# Designing a minibinder against an Alicyclobacillus ankyrin repeat protein

The target is an ankyrin repeat domain-containing protein from Alicyclobacillus fastidiosus.

Target sequence: MEFIKHDDPLAISFVRAVKTGNLDALRRLLNEVPGLASKRAIDNKGGSRTTLHVVTDWPGYYPNGPVIVKMLIDAGADPNGSATGGTFSETPLHWAASSDDVDVAAALIDGGANIEVSGGQLVVATAHHWTMQ

Starting minibinder: SVDYDKVYGVVEDYIAALEEIERTVRSEEEQDRLFKAARKEVIRKLFEELKANEDVKLQLLDLIAENKPYAMLDVVKAAKAAQ

The two are predicted to dock like this:
């Protein structure tokens, strides 16, 4: 199954592990639920987000964020998967740029995330900001 | 274990930084940059002080995301009382 409801206990446990940076809990969930890293959470309005959108979500800066990105990609998450149900189809890199989470953005790029100039005003602005730092 | 007086001080410093930025910074772009820097700093300090207390971390993260910094003080007081 490709989707998990956002209020499913599995989805809640996953979000908790990511937002608290709990690598042991995340590793356990990934081992216990084959294909978890490639699943999507679906909300009550039919919008969906990937597991990588959780680690890039506002406010950002979750502890171990870059490590979690690598763990999810290694376990099958697509770094170029887009969230659905919003005005724009945003990738995890768009969300990392919006949060100004440089270290997570770098981990996404190392894992194969596209830096898309044509549709990515936010990505371009964040890249400019990073070079100034 | 958790020093909730330190955690309370971290939240107070965050609130003071937000109020100072709002009061003194005229550029919307510079305000946004400074607000993001303050959020990065408060998250870093909170996770350092809260150790393994995941419930309090999640509650404070939610309030940061919702821009409800004053409510964070109530969460810290309740956590101190429950310890």
């Amino acid at each position: 199954m490709e989707f998990i409801k956002h209020d499913d206990p599995l989805a809640i446990s996953f979000v908790r592990a990511v937002k608290t940076g709990n690598l042991d809990a995340l590793r356990r969930l990934l081992n216990e639920v084959p294909g978890l890293a490639s699943k999507r959470a679906i909300d009550n309005k039919g919008g969906s987000r990937t597991t990588l959108h959780v680690v890039t979500d506002w406010p950002g800066y979750y502890p171990n964020g870059p490590v979690i990105v690598k763990m999810l990609i290694d376990a099958g998450a697509d770094p170029n998967g887009s969230a659905t149900g919003g005005t724009f189809s945003e990738t995890p890199l768009h969300w990392a740029a919006s949060s100004d989470d440089v270290d997570v953005a770098a981990a996404l790029i190392d894992g194969g995330a596209n830096i898309e100039v044509s549709g990515g005003q936010l990505v371009v602005a964040t890249a400019h900001h990073w070079t100034m730092q | 274990s958790v020093d909730y007086d330190k955690v309370y001080g971290v939240v107070e410093d965050y609130i003071a930084a937000l109020e100072e930025i709002e009061r003194t910074v005229r550029s919307e772009e510079e305000q946004d940059r400074l607000f993001k820097a303050a959020r990065k700093e408060v998250i870093r300090k909170l996770f350092e002080e809260l150790k393994a207390n995941e419930d309090v971390k999640l509650q404070l993260l939610d309030l940061i995301a919702e821009n409800k910094p004053y409510a964070m003080l109530d969460v810290v007081k309740a956590a101190k009382a429950a310890q």

Every structure and outcome here is a computed prediction, and no binding has been measured.

## Helices 2 and 3 around the target's Pro59 loop

The first step takes the starting design as the template, meaning the best design so far, and introduces p.Ala65Leu. Binder Ala65 sits on helix 3, against target Pro59. The mutation is predicted to be strongly deleterious and is dropped. The binder can no longer be placed reliably on the target, so there are no new contacts to inspect. Most likely a space that suits a methyl group cannot hold a leucine.

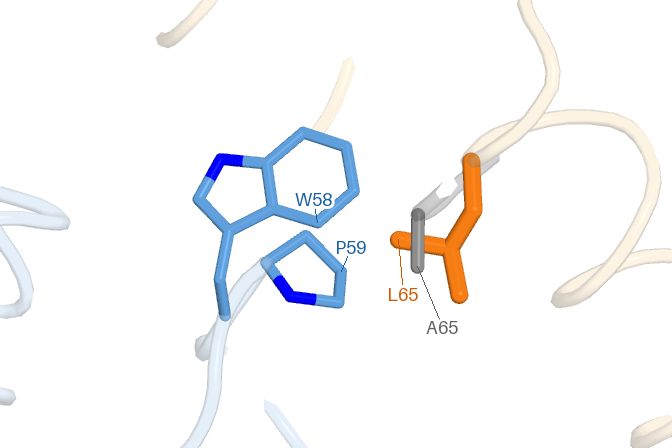
Binder p.Ala65Leu beside target Trp58 and Pro59, with the old side chain in gray, the new one in orange and target residues in blue. Throughout, dashed lines are the polar contacts of just the one model drawn; some don't hold up in repeat predictions, and the text doesn't count them.

One turn back along helix 3, p.Leu61Gln replaces a leucine that lies against target Lys19 and Tyr62. The calculation heavily disfavors it, and the leucine stays. Glutamine still meets Tyr62 and forms a hydrogen bond to the Lys19 backbone, but target Thr20 loses its packing with binder Phe47 and its hydrogen bond from binder Glu54. The new polar bond seems a poor exchange for hydrophobic packing.

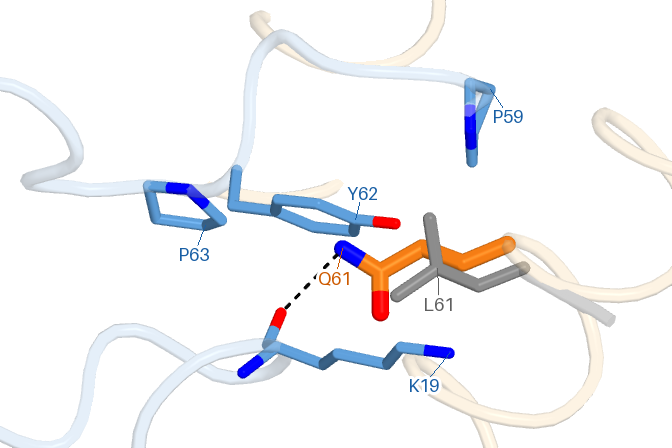
Binder p.Leu61Gln among target Lys19, Pro59, Tyr62 and Pro63.

Next, p.Ile64Phe enlarges another helix 3 residue that rests on target Pro59. This is expected to hurt, so the template is unchanged. The phenylalanine reaches the same proline, but the binder shifts and its Ala65 comes away from Pro59. The ring probably makes room for itself at its neighbor's expense.

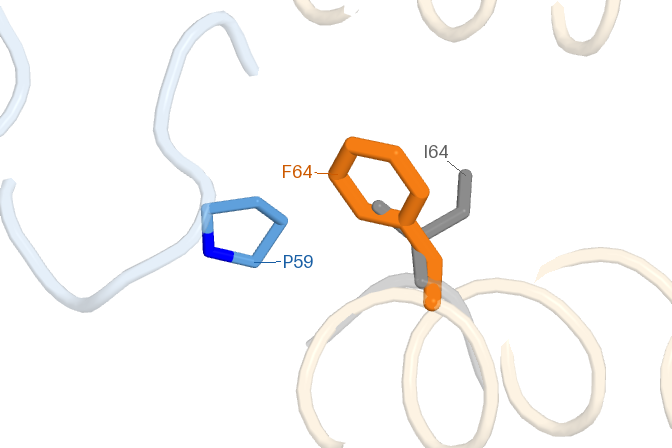
Binder p.Ile64Phe next to target Pro59.

On helix 2, p.Ile43Arg puts a charge in place of an isoleucine touching target Pro59 and Tyr61. It is predicted to weaken binding greatly and is set aside. No dependable arrangement of the complex emerges. A plausible reason is that a long, charged side chain cannot match the compact fit of isoleucine against these rings, and is costly to remove from water.

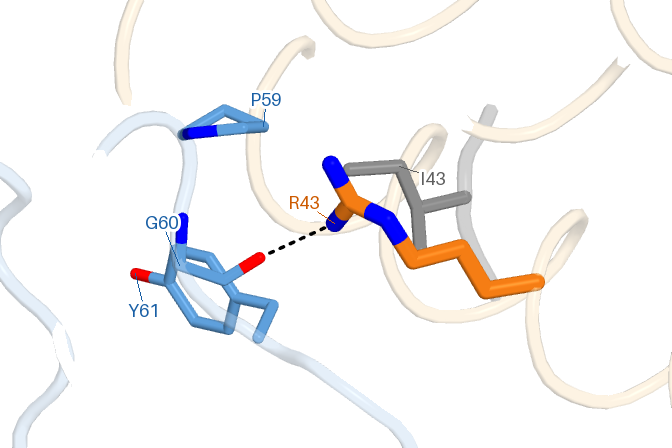
Binder p.Ile43Arg with target Pro59, Gly60 and Tyr61.

## The contact face of helix 2 and the outlying helix 4

The mutation p.Ala79Gly removes a methyl group from helix 4, at a position with no stable contact to the target. It is predicted to be beneficial, and this design becomes the template. Glycine makes no stable contact either, so the interface does not explain the gain. Since glycine usually destabilizes a helix, this is not a result to generalize.

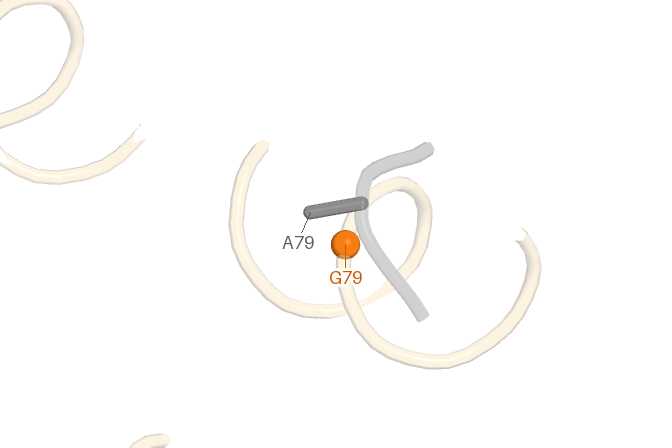
Binder p.Ala79Gly, with no target residue near enough to show.

With Gly79 in place, p.Phe47His alters a helix 2 ring that spans target Thr20 and Pro63. The calculation disfavors the change, and phenylalanine is retained. Histidine keeps only Pro63, and the binder settles differently: its Ala65 now touches target Trp58, while its Glu54 loses hydrogen bonds to target Thr20 and Asn22. The smaller, more polar ring may be less able to hold this end of the interface in register.

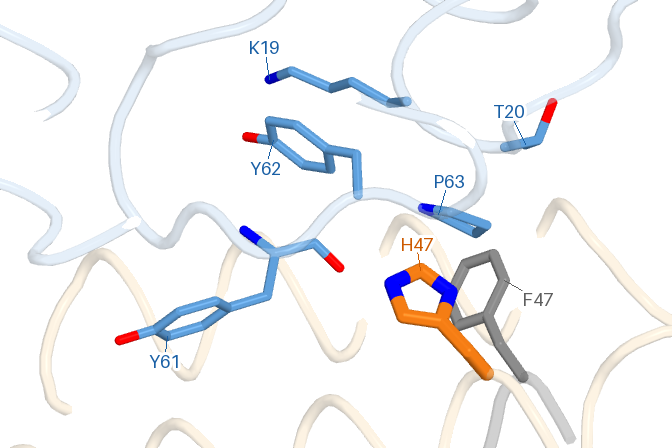
Binder p.Phe47His amid target Lys19, Thr20, Tyr61, Tyr62 and Pro63.

Earlier in helix 2 comes p.Lys36Phe. The lysine, hydrogen-bonded to the backbone of target Ser98 in the starting design, lies against target Asp100 in the current template. The mutation is expected to help and is carried forward with Gly79. Phenylalanine preserves the Asp100 contact and adds one with target Trp58. Covering part of that broad indole surface is probably worth more than having a positive charge near the aspartate.

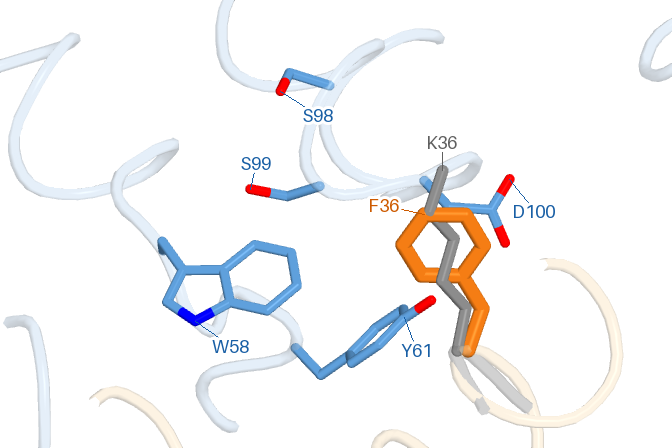
Binder p.Lys36Phe with target Trp58, Tyr61, Ser98, Ser99 and Asp100.

Back on helix 4, p.Tyr70Lys replaces a tyrosine that has no lasting hold on the target. The prediction is neutral, and the template keeps its tyrosine. Lysine finds no partner on the target either, which may be why so large a change in chemistry matters so little.

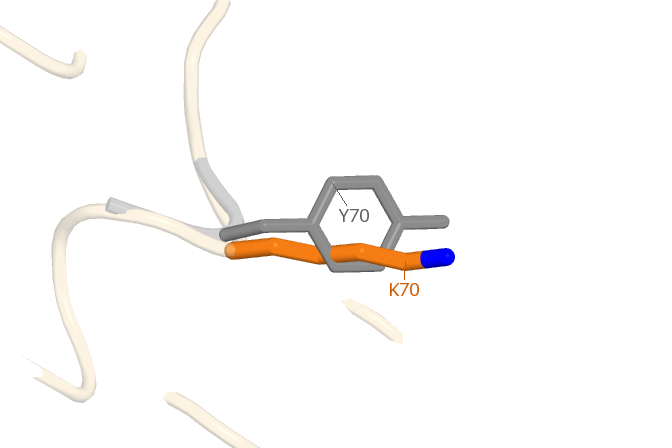
Binder p.Tyr70Lys, too far from the target for any of its residues to appear.

The next step, p.Ile43Met, returns to the helix 2 isoleucine on target Pro59 and Tyr61, this time with a nonpolar replacement. It is strongly disfavored by the calculation and discarded. Methionine keeps both partners and even reaches target Tyr62, but binder Phe47 loses touch with target Thr20. Taken with the arginine result, this suggests that the site needs the short, branched shape of isoleucine, and that hydrophobicity alone is not enough.

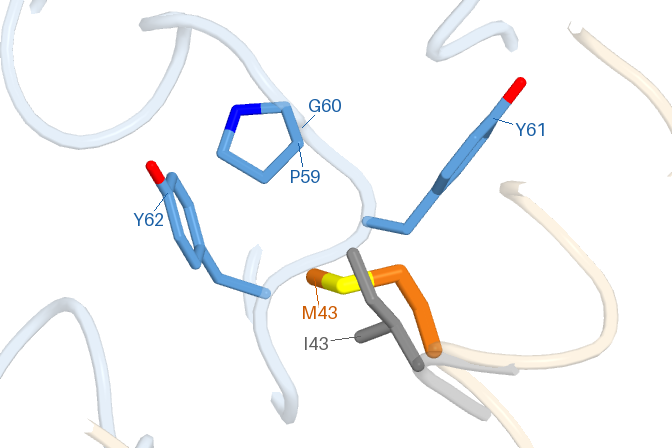
Binder p.Ile43Met against target Pro59, Gly60, Tyr61 and Tyr62.

## Helix 3 along the target's Arg16, Thr20 and Trp58

In p.Lys57Phe, an aromatic ring replaces a helix 3 lysine that makes no consistent contact with the target. The mutation is predicted to strengthen binding, and it joins Phe36 and Gly79 in the template. The new ring lies across target Thr20 and Pro63. Thr20 gives up its contact with binder Phe47 and its hydrogen bond to binder Glu54, but bridging the target's helix and loop with a nonpolar surface apparently outweighs those losses.

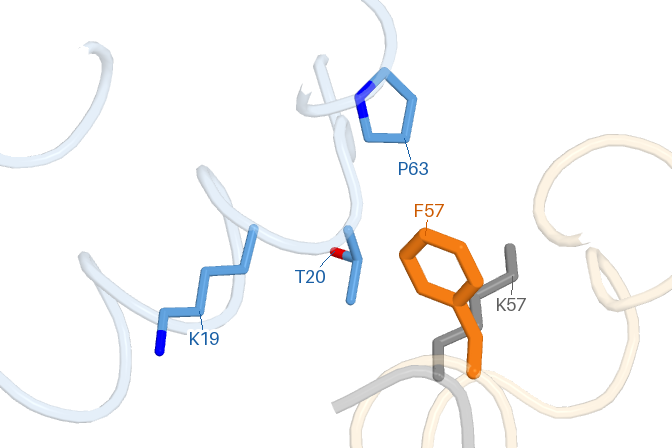
Binder p.Lys57Phe near target Lys19, Thr20 and Pro63.

Further along, p.Ala65Gly trims an alanine that now both touches target Pro59 and hydrogen-bonds through its own backbone to target Trp58. The effect is predicted to be neutral, so alanine remains. Glycine loses the proline contact and keeps the hydrogen bond, which needs no side chain. The methyl group therefore looks dispensable, and smallness may be what counts here.

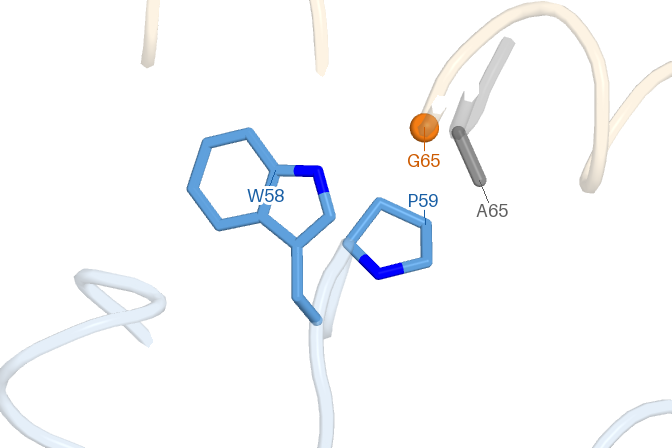
Binder p.Ala65Gly beside target Trp58 and Pro59.

With p.Leu61Ile, the branch point moves in a side chain that currently contacts target Lys19, Pro59 and Tyr62. This is expected neither to help nor to hurt, and is not adopted. Isoleucine retains only Pro59, while elsewhere binder Glu28 and Asp32 meet target His129 and binder Asn67 meets target Met132. Those distant contacts may offset the local loss, or an aliphatic residue of this size may simply suffice where glutamine does not.

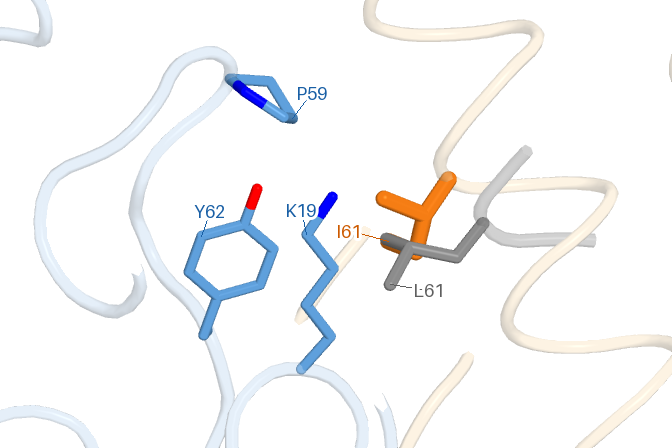
Binder p.Leu61Ile with target Lys19, Pro59 and Tyr62.

Near the start of helix 3, p.Glu54Asp shortens a glutamate that forms a salt bridge with target Arg16, leans on target Thr20 and hydrogen-bonds to target Asn22. The calculation has no real preference, and the template stands. Aspartate keeps just the Thr20 contact. The lost polar interactions seem to contribute little, perhaps because water competes for them and binder Asp55 also pairs with Arg16.

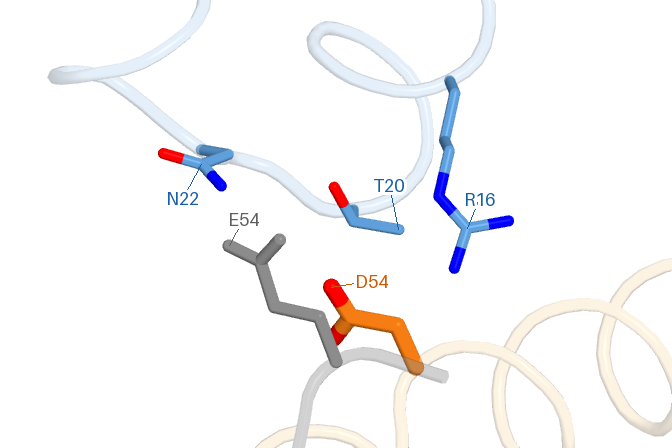
Binder p.Glu54Asp facing target Arg16, Thr20 and Asn22.

## Helix 1 and the two contact helices

On helix 1, p.Glu22Ala removes a charge from a binder position that does not steadily engage the target. It is predicted to be neutral and is not carried forward. Alanine is likewise out of contact, and both residues are comfortable in a helix, so presumably little changes.

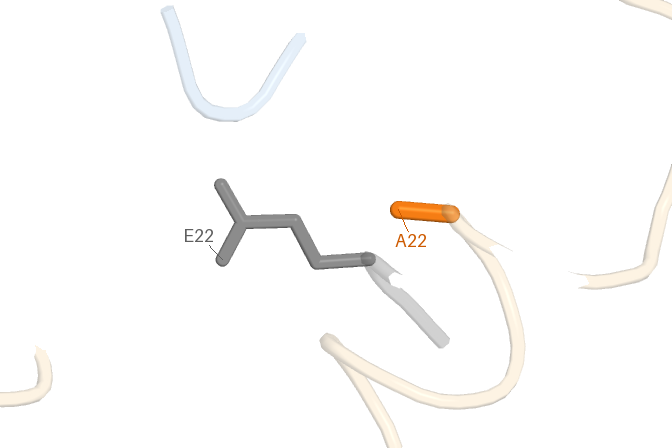
Binder p.Glu22Ala, with no target residue within drawing distance.

The mutation p.Ala65Glu brings a longer, acidic side chain to the helix 3 alanine that touches target Pro59 and bonds through its backbone to target Trp58. It is predicted to weaken binding, and alanine is kept. Glutamate preserves both interactions and adds packing against Trp58, so the contacts alone do not account for the penalty. Given the leucine and glycine results, crowding is a reasonable guess, possibly with a cost for partly burying the charge.

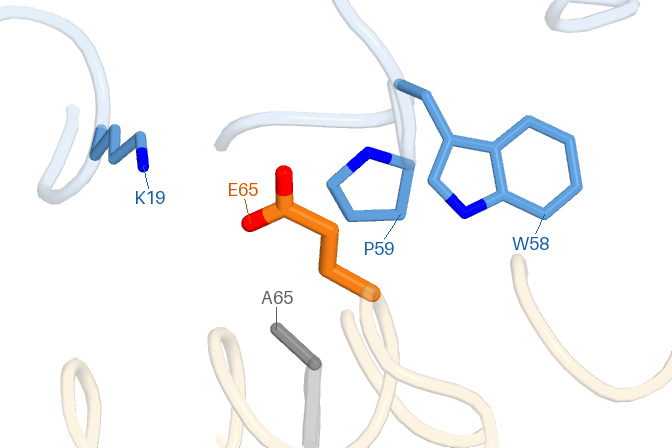
Binder p.Ala65Glu near target Lys19, Trp58 and Pro59.

On helix 2, p.Arg39Trp replaces an arginine that lies along target Trp58, Pro59 and Tyr61 and hydrogen-bonds to the backbone of target Pro59 and Ser99. The change is predicted to be deleterious, leaving the template as it is. Tryptophan keeps the packing and extends to target Trp130, and binder Ala65 gains packing with Trp58, but the arginine's hydrogen bonds are gone. Extra aromatic surface apparently cannot replace a guanidinium group that satisfies backbone carbonyls.

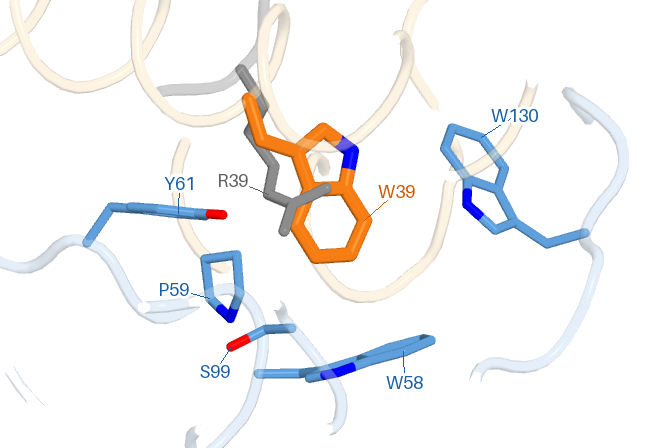
Binder p.Arg39Trp among target Trp58, Pro59, Tyr61, Ser99 and Trp130.

In helix 3, p.Leu61Pro again changes the leucine that sits against target Lys19, Pro59 and Tyr62. This is expected to hurt badly and is rejected. Proline holds on to Pro59 and Tyr62 but not Lys19, and binder Ala65 picks up packing with target Trp58. Isoleucine also loses Lys19, without a penalty, so the likelier cause is the backbone: proline lacks the amide hydrogen that a helix needs and tends to kink it.

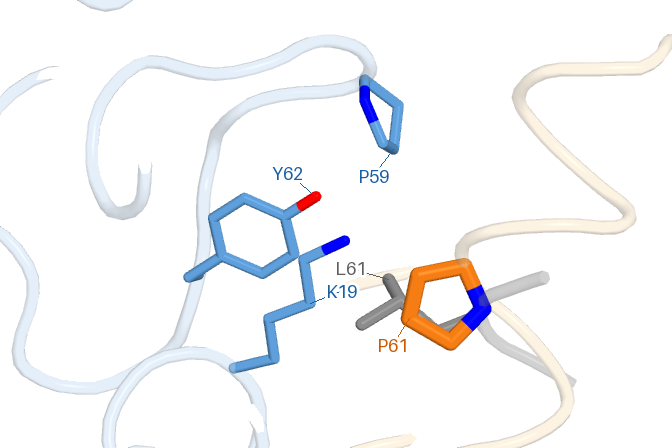
Binder p.Leu61Pro beside target Lys19, Pro59 and Tyr62.

With p.Glu54Ser, a small, uncharged residue takes over from the helix 3 glutamate that engages target Arg16, Thr20 and Asn22. Predicted binding is essentially unchanged, and glutamate stays. Serine makes only a hydrogen bond to Arg16. Together with the aspartate result, this suggests that neither the length nor the charge of glutamate is essential.

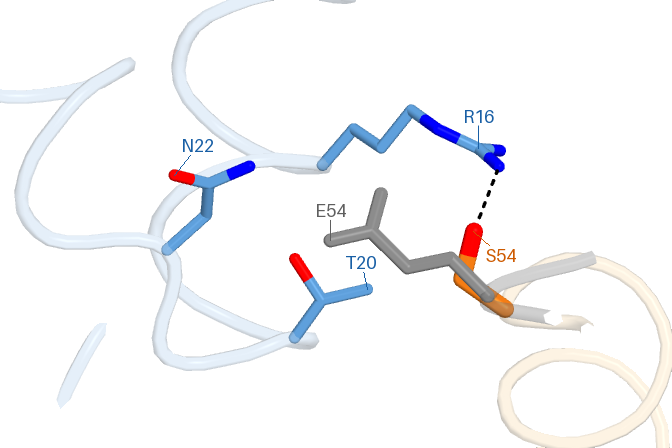
Binder p.Glu54Ser facing target Arg16, Thr20 and Asn22.

## The interface as a whole

The best design is p.Lys36Phe + p.Lys57Phe + p.Ala79Gly. The calculation favors it over the starting design by a wide margin and models its interface with confidence.

Final minibinder: SVDYDKVYGVVEDYIAALEEIERTVRSEEEQDRLFFAARKEVIRKLFEELKANEDVFLQLLDLIAENKPYAMLDVVKAGKAAQ

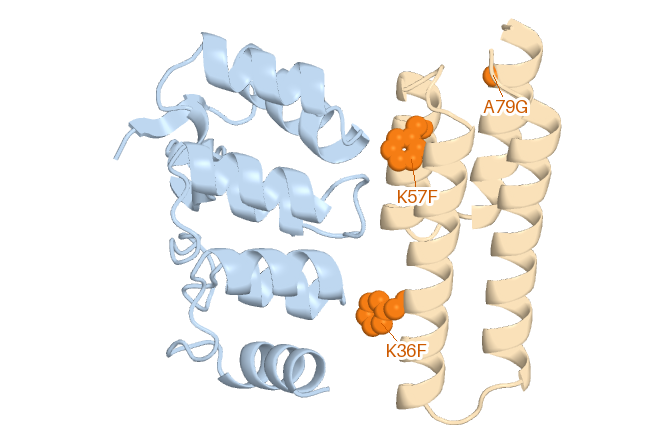
The final complex, with the target in pale blue, the binder in pale orange and the side chains that differ from the start as orange spheres.

The predictions favor a binder that lays two helices over the target's loop from Trp58 to Pro63 and the neighboring helix bearing Arg16, Lys19 and Thr20. On binder helix 2, they favor phenylalanine at 36 against target Trp58, and arginine at 39 to combine packing with hydrogen bonds to the target backbone. Position 43 does best with isoleucine against target Tyr61, and position 47 with phenylalanine against target Pro63. Binder Lys40 touches target Tyr61 and forms a salt bridge with target Asp103, although its importance is untested.

On binder helix 3, the preference is for phenylalanine at 57 across target Thr20 and Pro63, leucine or isoleucine at 61, and alanine or glycine at 65, where the backbone bonds to target Trp58. Binder Leu58 covers target Arg16, Lys19 and Thr20, and binder Asp55 pairs with Arg16, but neither is varied. Binder position 54 accepts glutamate, aspartate or serine about equally.

The predictions disfavor long side chains at binder position 43, added bulk at 64 or 65, histidine at 47, glutamine or proline at 61, and tryptophan in place of Arg39. Several of these mutations add contacts and still fare worse. At this interface, the predicted gains come from keeping the closely fitted core and replacing lysines beside it with aromatic rings that reach nonpolar parts of the target.